# Reading an antibody interface with an Aeromonadales endonuclease

The target is an endonuclease from Aeromonadales, or possibly one domain of it: MATSSFNTAKPTWYLYLVRCVDGSLYAGISLDPQRRCHEHNQQRSRASRYVWARRPAQLVWNKPVASHSEALKLEIKLKRLSKAQKEQLIIEDKVWTTFYAPLKTAP

The starting binder is an antibody Fv with heavy and light variable domains: VH: EVQLVESGGGLVQPGGSLRLSCAASGLTFNNDLQRWVRQAPGKGLEWVSLIFWDGRTTYADSVKGRFIISRHNSKNILYLQMNSLRAEDTAVYFCARQNLKTMRDVWGQGTAVTVSA VL: DIQLTQSPSFLSASVGDRVTITCRASQGIGDSLAWYQQKPGRAPKLLIYAASVLQSGVPSRFSGSGSGTVFTLTISSLQPEDFATYYCQQFGGGTFTFGQGTKLEIK

Structure prediction before any mutation:
Amino acid sequence: MATSSFNTAKPTWYLYLVRCVDGSLYAGISLDPQRRCHEHNQQRSRASRYVWARRPAQLVWNKPVASHSEALKLEIKLKRLSKAQKEQLIIEDKVWTTFYAPLKTAP
Amino acid sequence: EVQLVESGGGLVQPGGSLRLSCAASGLTFNNDLQRWVRQAPGKGLEWVSLIFWDGRTTYADSVKGRFIISRHNSKNILYLQMNSLRAEDTAVYFCARQNLKTMRDVWGQGTAVTVSA
Amino acid sequence: DIQLTQSPSFLSASVGDRVTITCRASQGIGDSLAWYQQKPGRAPKLLIYAASVLQSGVPSRFSGSGSGTVFTLTISSLQPEDFATYYCQQFGGGTFTFGQGTKLEIK
């Protein structure tokens, strides 16, 4: 039996926003935001209830983050942003750089 | 700057057909929600049909089965094929596109359709 | 099918007045509502989407609020250029219906 070794390379987590039909934004994290967006649109059992009710949704923004732990923290931060602040993240890379700059964050 | 120009309106008899076109100057198709909205003389706005970025379409009940929305991606043109026209279809027809990344919403100035014997 | 009823259908007000227009949905639509302005002989113009997000380039005197079934558009200080008919549009039920409109005239 061939022995497999676990790959020690960390998978890349992404923070993402999808745009729903009503113009609203849904935030999440995923290893594959494109596939996740497809699930939201096509697979009721895998979709967010919020997005399913507002299909179709389109992936309009995503960014890689360093780890799953960091993705979870940043998801919370992203969900706290106002609608206008989320819109600015989509348009300007400088806004992302400032948002992500938690490189100095203690925990 | 995106601009939309509708064409193909005119006078047609009941039961006839027309095809409306909406040409966009300035690009883009990738993130746009595209739609037709009509307004009968002296009346309010009525949604007609939408085509989503993934190609799905939807129609108001009043036009379902008679109207077909479509697009030509490389020509950047939105179409509305209107069949079995009725007097109630008399209206100005607007096309509109909304960029779903920026939410910029652009409307044409409309093309008039009159259905009359 | 979700019906939208606007009130009032007709409104007469003076420059400088605070104006409020109400849109009521026949069933809950979350915040899936937009407001449009239309001047005679012109195409509609999007003012507000997702119930409360002000479209870029729309003056800050315009605001939207509400969720569920009752929504308001407010003009905090009416200007001469605000003469128009205002429409709400819903995105929450798989259809995309407009309200019947509110015509705003200046005294």

The site centres on target residues R19 to G23 and A53 to V60, with helices contributing H38, N41, Q42, K83, E87 and I90. Initially, the heavy chain meets target R19, V21, P56 and Q58, while the light chain covers target D22, K83 and E87. Numbering is sequential along each chain.

All structures and outcomes here come from modelling, so they are plausible predictions that no experiment has checked. Each candidate mutates the parent sequence, meaning the best design so far.

## Light CDR3 and the loop around target D22

Light F91W leaves predicted binding essentially unchanged. Phenylalanine rests against target D22, and tryptophan also reaches target G23 without evident benefit. The parent sequence stays.

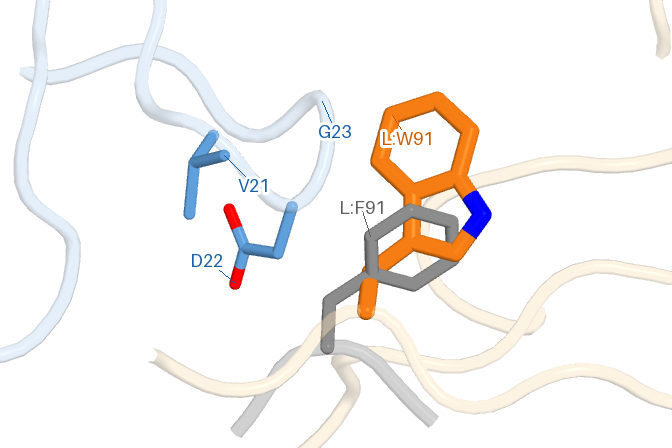
Light F91W beside target V21, D22 and G23, with the old side chain gray, the new one orange and target residues blue. Each close-up shows one of several predicted models, with close polar atoms joined by dashes; the description keeps to bonds found in a majority of the models.

Light F91L is predicted to strengthen binding and enters the parent sequence. Leucine still lies against target D22. Elsewhere, heavy L33 meets target V21 and light A50 meets target S24, while heavy W53 leaves target Q58. A smaller, branched side chain may let the surrounding surfaces settle more comfortably.

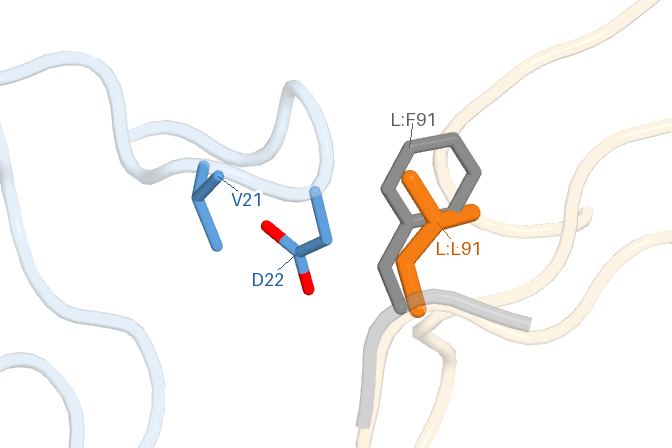
Light F91L beside target V21 and D22.

## The heavy loops and light CDR1 and CDR2

The candidate combining heavy F52W, heavy L100I and light D31K underperforms in silico and is dropped. The binder shifts: heavy W52 loses target V21, and heavy I100 leans on target Q58 instead of R19, though its backbone hydrogen bond survives. Light K31 gains a backbone bond with target A53, but gives up the salt bridge to target K83 and brings positive charge near target R54. Any of these changes could contribute.

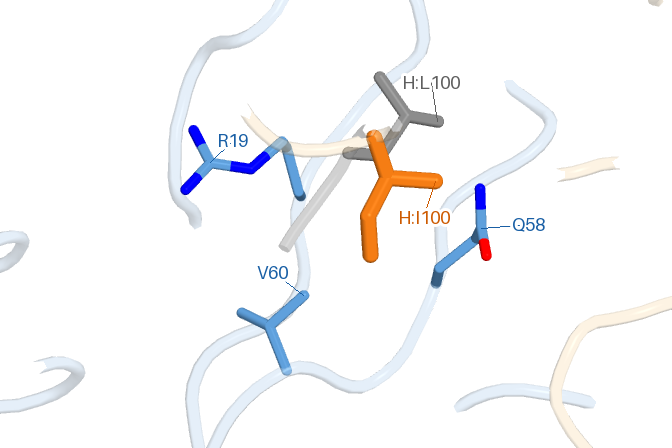
Heavy L100I with target R19, Q58 and V60.

With heavy N31Q, predicted affinity holds steady, and the mutation is not kept. Both amides make a backbone hydrogen bond to target Q58. Glutamine loses the packing there, while light S52 gains a hydrogen bond to target K83.

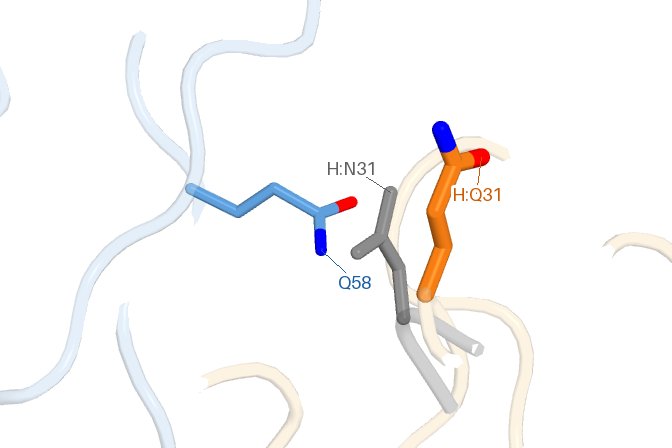
Heavy N31Q beside target Q58.

Light S32D with light S52A is predicted to weaken binding sharply, so both are discarded. In the parent sequence, light S32 hydrogen-bonds to target D22, and light S52 only grazes target K83. The candidate cannot be placed reliably, leaving its contacts unknown. Repulsion between the new aspartate and target D22 is a plausible cause, though neither mutation is tested alone.

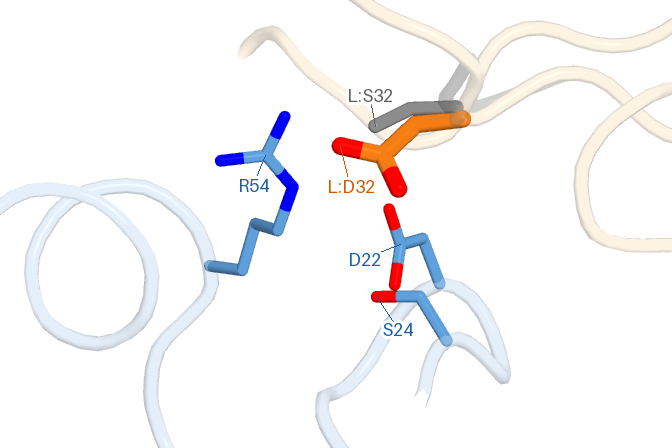
Light S32D, laid onto the parent sequence's pose, with target D22, S24 and R54.

Heavy L100M increases predicted affinity and is carried forward. Methionine preserves the backbone hydrogen bond and packing at target R19 while extending to target Q58. Heavy W53 also regains target Q58, although heavy L33 loses target V21. The flexible, unbranched side chain seems suited to spanning two strand residues, where leucine and isoleucine each lie against just one.

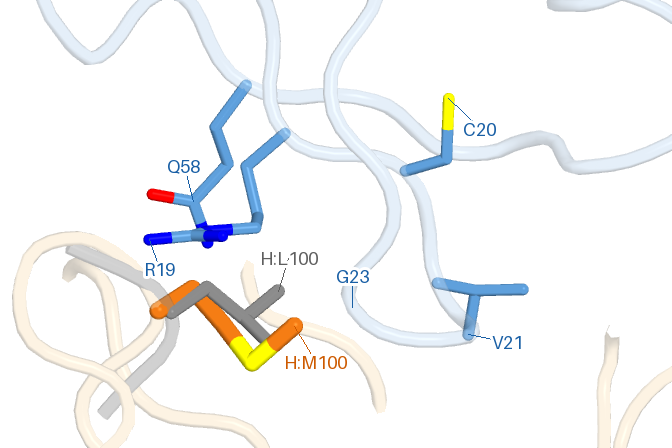
Heavy L100M among target R19, C20, V21, G23 and Q58.

For light D31G with light S32N, the predicted effect is negative, and the parent sequence stands. Glycine removes salt bridges to target R54 and K83, along with a like-charge approach to target D22. Asparagine leaves target D22 for S24 and K83. Heavy M103 and light Y49 also lose target G23, and Y49 loses its hydrogen bond to target E87, suggesting a wider loosening.

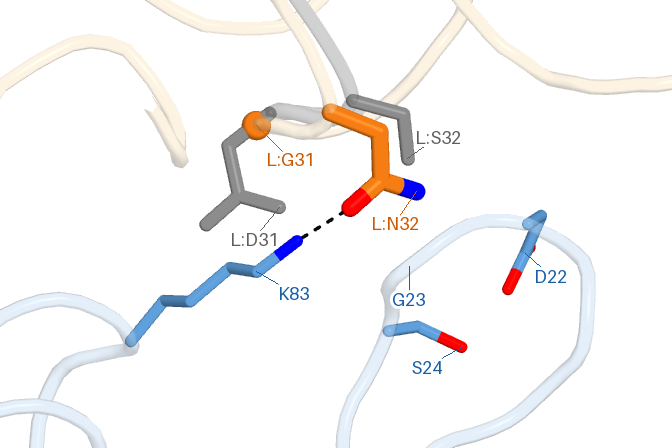
Light S32N and D31G with target D22, G23, S24 and K83, the old binder laid onto the new pose.

Light G30D has a neutral predicted effect and is left behind. Aspartate turns a glancing contact with target R54 into a salt bridge. The cost of stripping water from the charges may offset their attraction.

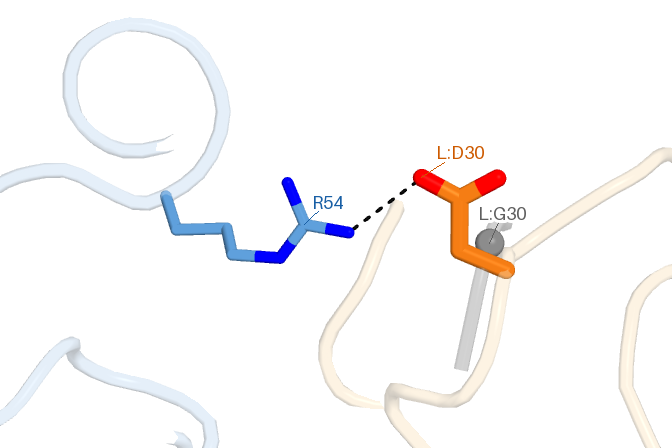
Light G30D beside target R54.

Predicted binding is about the same with heavy K101L, so lysine stays. Either residue makes the backbone hydrogen bond to target R19 and touches target V60 and I90. Lysine probably serves here through its backbone and hydrocarbon stem, with little need for its charge.

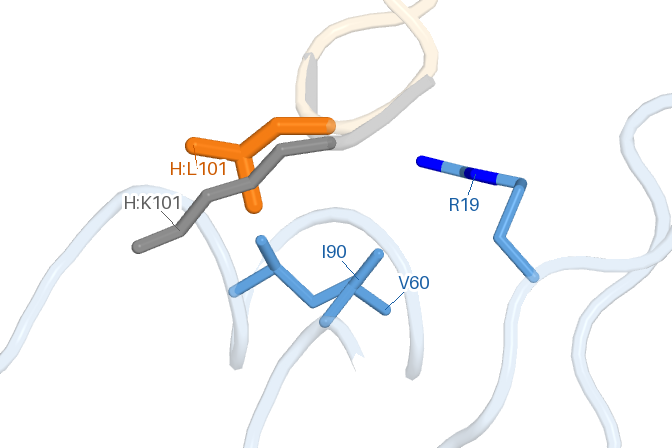
Heavy K101L with target R19, V60 and I90.

## Heavy CDR1 and CDR2 along target R55 to Q58

Together, heavy F52W, heavy R56F and light L91M reduce predicted binding, and none is retained. Tryptophan again keeps target P56 but loses V21. Heavy F56 removes a positive charge near target R55 without finding a lasting contact, and light M91 still touches target D22. Both candidates containing heavy W52 fare poorly, which casts suspicion on it without isolating it.

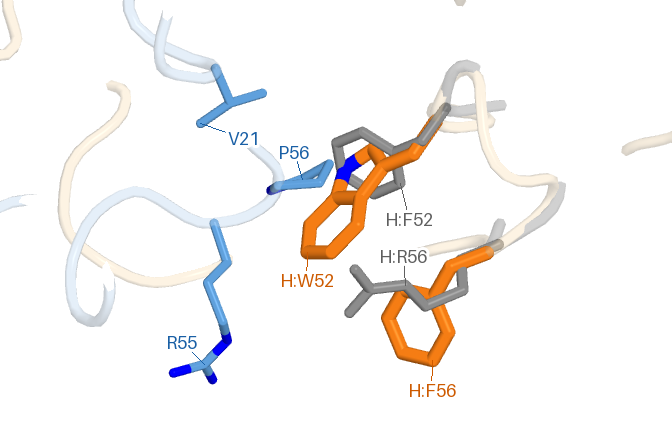
Heavy F52W and R56F with target V21, R55 and P56.

Heavy N31D makes little difference to predicted affinity and is not adopted. Aspartate keeps the backbone hydrogen bond to target Q58 and adds packing there. Asparagine, glutamine and aspartate all support that bond, perhaps explaining their similar performance.

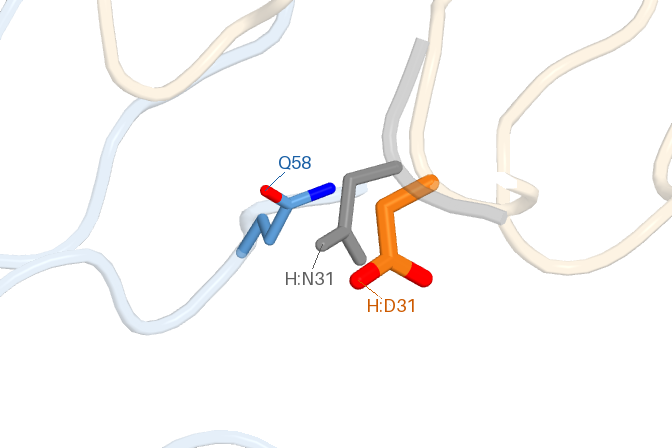
Heavy N31D beside target Q58.

The candidate with heavy R56S and light S52D ties with the parent sequence in silico and does not replace it. Serine removes the like-charge pairing with target R55 but makes no stable contact. Light D52 exchanges a hydrogen bond to target K83 for packing and a salt bridge. Both changes look helpful, so the contacts do not explain the tie.

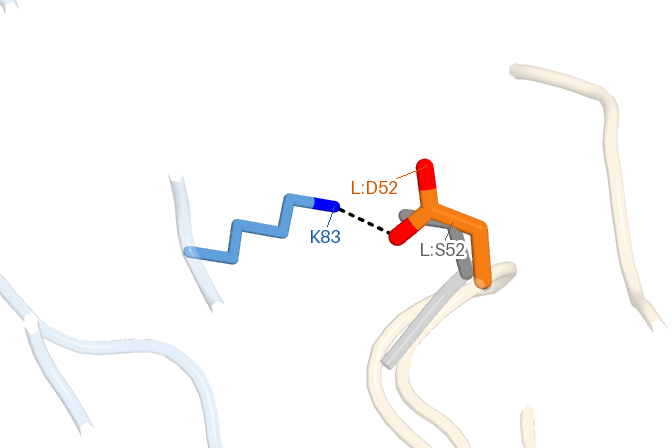
Light S52D beside target K83.

Heavy R56H leaves predicted binding unchanged, and arginine remains. Histidine avoids the like-charge approach to target R55 but finds no consistent partner, while light D31 loses its salt bridge to target R54. Simply removing this charge appears insufficient.

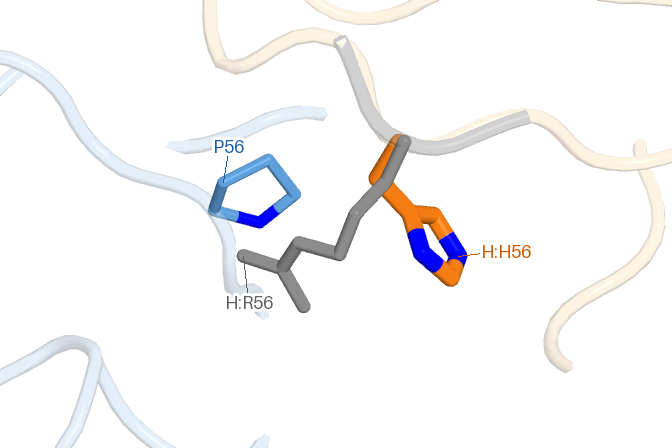
Heavy R56H near target P56.

## Heavy CDR2 and light CDR3 around target A53 and Q42

Heavy F52N with light G92F improves predicted binding, and this candidate becomes the parent sequence. Asparagine gives up target V21, stays against P56 and hydrogen-bonds to Q58. Phenylalanine covers target A53 and R54, where glycine has no persistent contact.

The neighbours adjust too. Heavy L50 replaces heavy W53 against target P56, heavy R56 moves from target R55 to Q42, and light S32 hydrogen-bonds to target R54 as light D31 loses that salt bridge. The new polar contact, the added aromatic surface or both may be responsible.

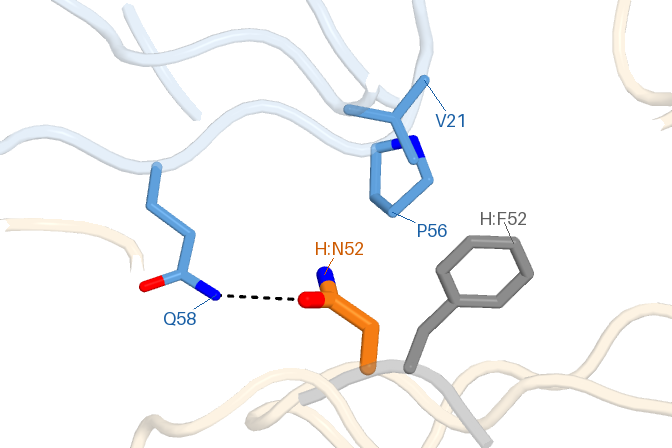
Heavy F52N with target V21, P56 and Q58.

Predicted affinity hardly moves with heavy R56Y and light G93M, and neither is kept. Tyrosine trades hydrogen bonding and packing at target Q42 for contact with R55 and P56. Methionine retains the backbone-to-backbone bond with target A53 and adds packing. These gains and losses may cancel.

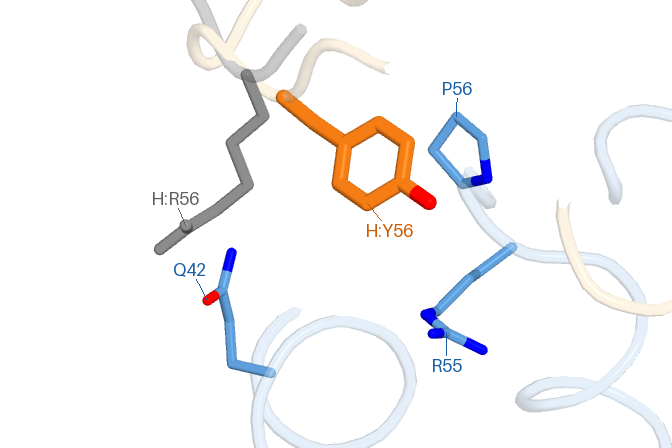
Heavy R56Y with target Q42, R55 and P56.

The combination of heavy W53E, heavy R56L and light G93N outperforms the parent sequence in silico and replaces it. Glutamate stays against target Q58 and adds a hydrogen bond, a natural role for an acceptor beside glutamine. Leucine loses arginine's hydrogen bond but lies along both target N41 and Q42. Light N93 preserves the backbone bond with target A53.

Meanwhile, light D31 loses both its salt bridge to target K83 and its unfavorable proximity to target D22, and light F92 leaves target R54. No single mutation can take the credit.

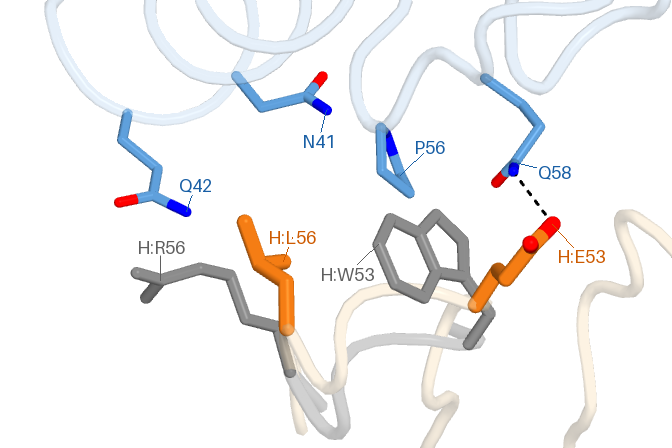
Heavy R56L and W53E with target N41, Q42, P56 and Q58.

Light F92Y is predicted neither to strengthen nor to weaken binding appreciably, so phenylalanine stays. Both rings rest on target A53, and the added hydroxyl finds no new partner.

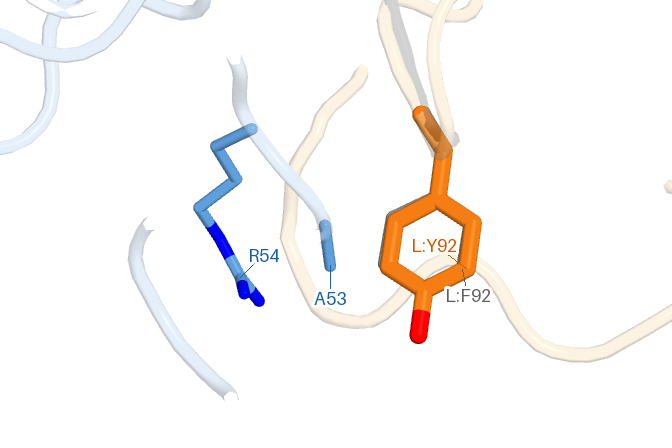
Light F92Y beside target A53 and R54.

## The whole interface

The best design carries heavy F52N, W53E, R56L and L100M with light F91L, G92F and G93N. Its predicted binding is greatly improved over the start, and its interface is modelled with confidence.

Its sequence is: VH: EVQLVESGGGLVQPGGSLRLSCAASGLTFNNDLQRWVRQAPGKGLEWVSLINEDGLTTYADSVKGRFIISRHNSKNILYLQMNSLRAEDTAVYFCARQNMKTMRDVWGQGTAVTVSA VL: DIQLTQSPSFLSASVGDRVTITCRASQGIGDSLAWYQQKPGRAPKLLIYAASVLQSGVPSRFSGSGSGTVFTLTISSLQPEDFATYYCQQLFNGTFTFGQGTKLEIK

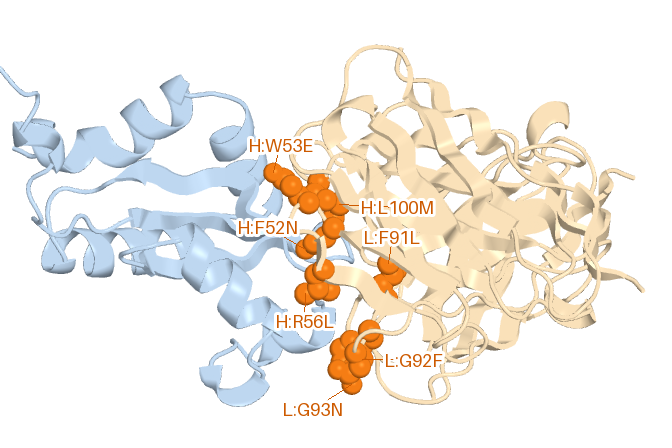
The final complex, with the target pale blue, the binder pale orange and side chains that differ from the start as orange spheres.

On the heavy chain, the predictions favor backbone hydrogen bonds from positions 100 and 101 to target R19, with methionine at 100 reaching target V21 and Q58, and a hydrocarbon stretch at 101 against target I90. They also favor a compact asparagine at heavy 52 against target P56, an acceptor at heavy 53 for target Q58, and leucine at heavy 56 along target N41 and Q42, although these are supported only in combinations.

On the light chain, they favor leucine at 91 against target V21 and D22, and a small hydrogen-bonding serine at 32 between target D22 and R54. An aromatic ring at light 92 and a backbone bond from light 93 engage target A53, again with gains seen only in combinations.

The choices to avoid, each tested alongside other mutations, are tryptophan at heavy 52, lysine or glycine at light 31, and asparagine or especially aspartate at light 32. Extra salt bridges from light 30 or 52 bring no evident predicted gain.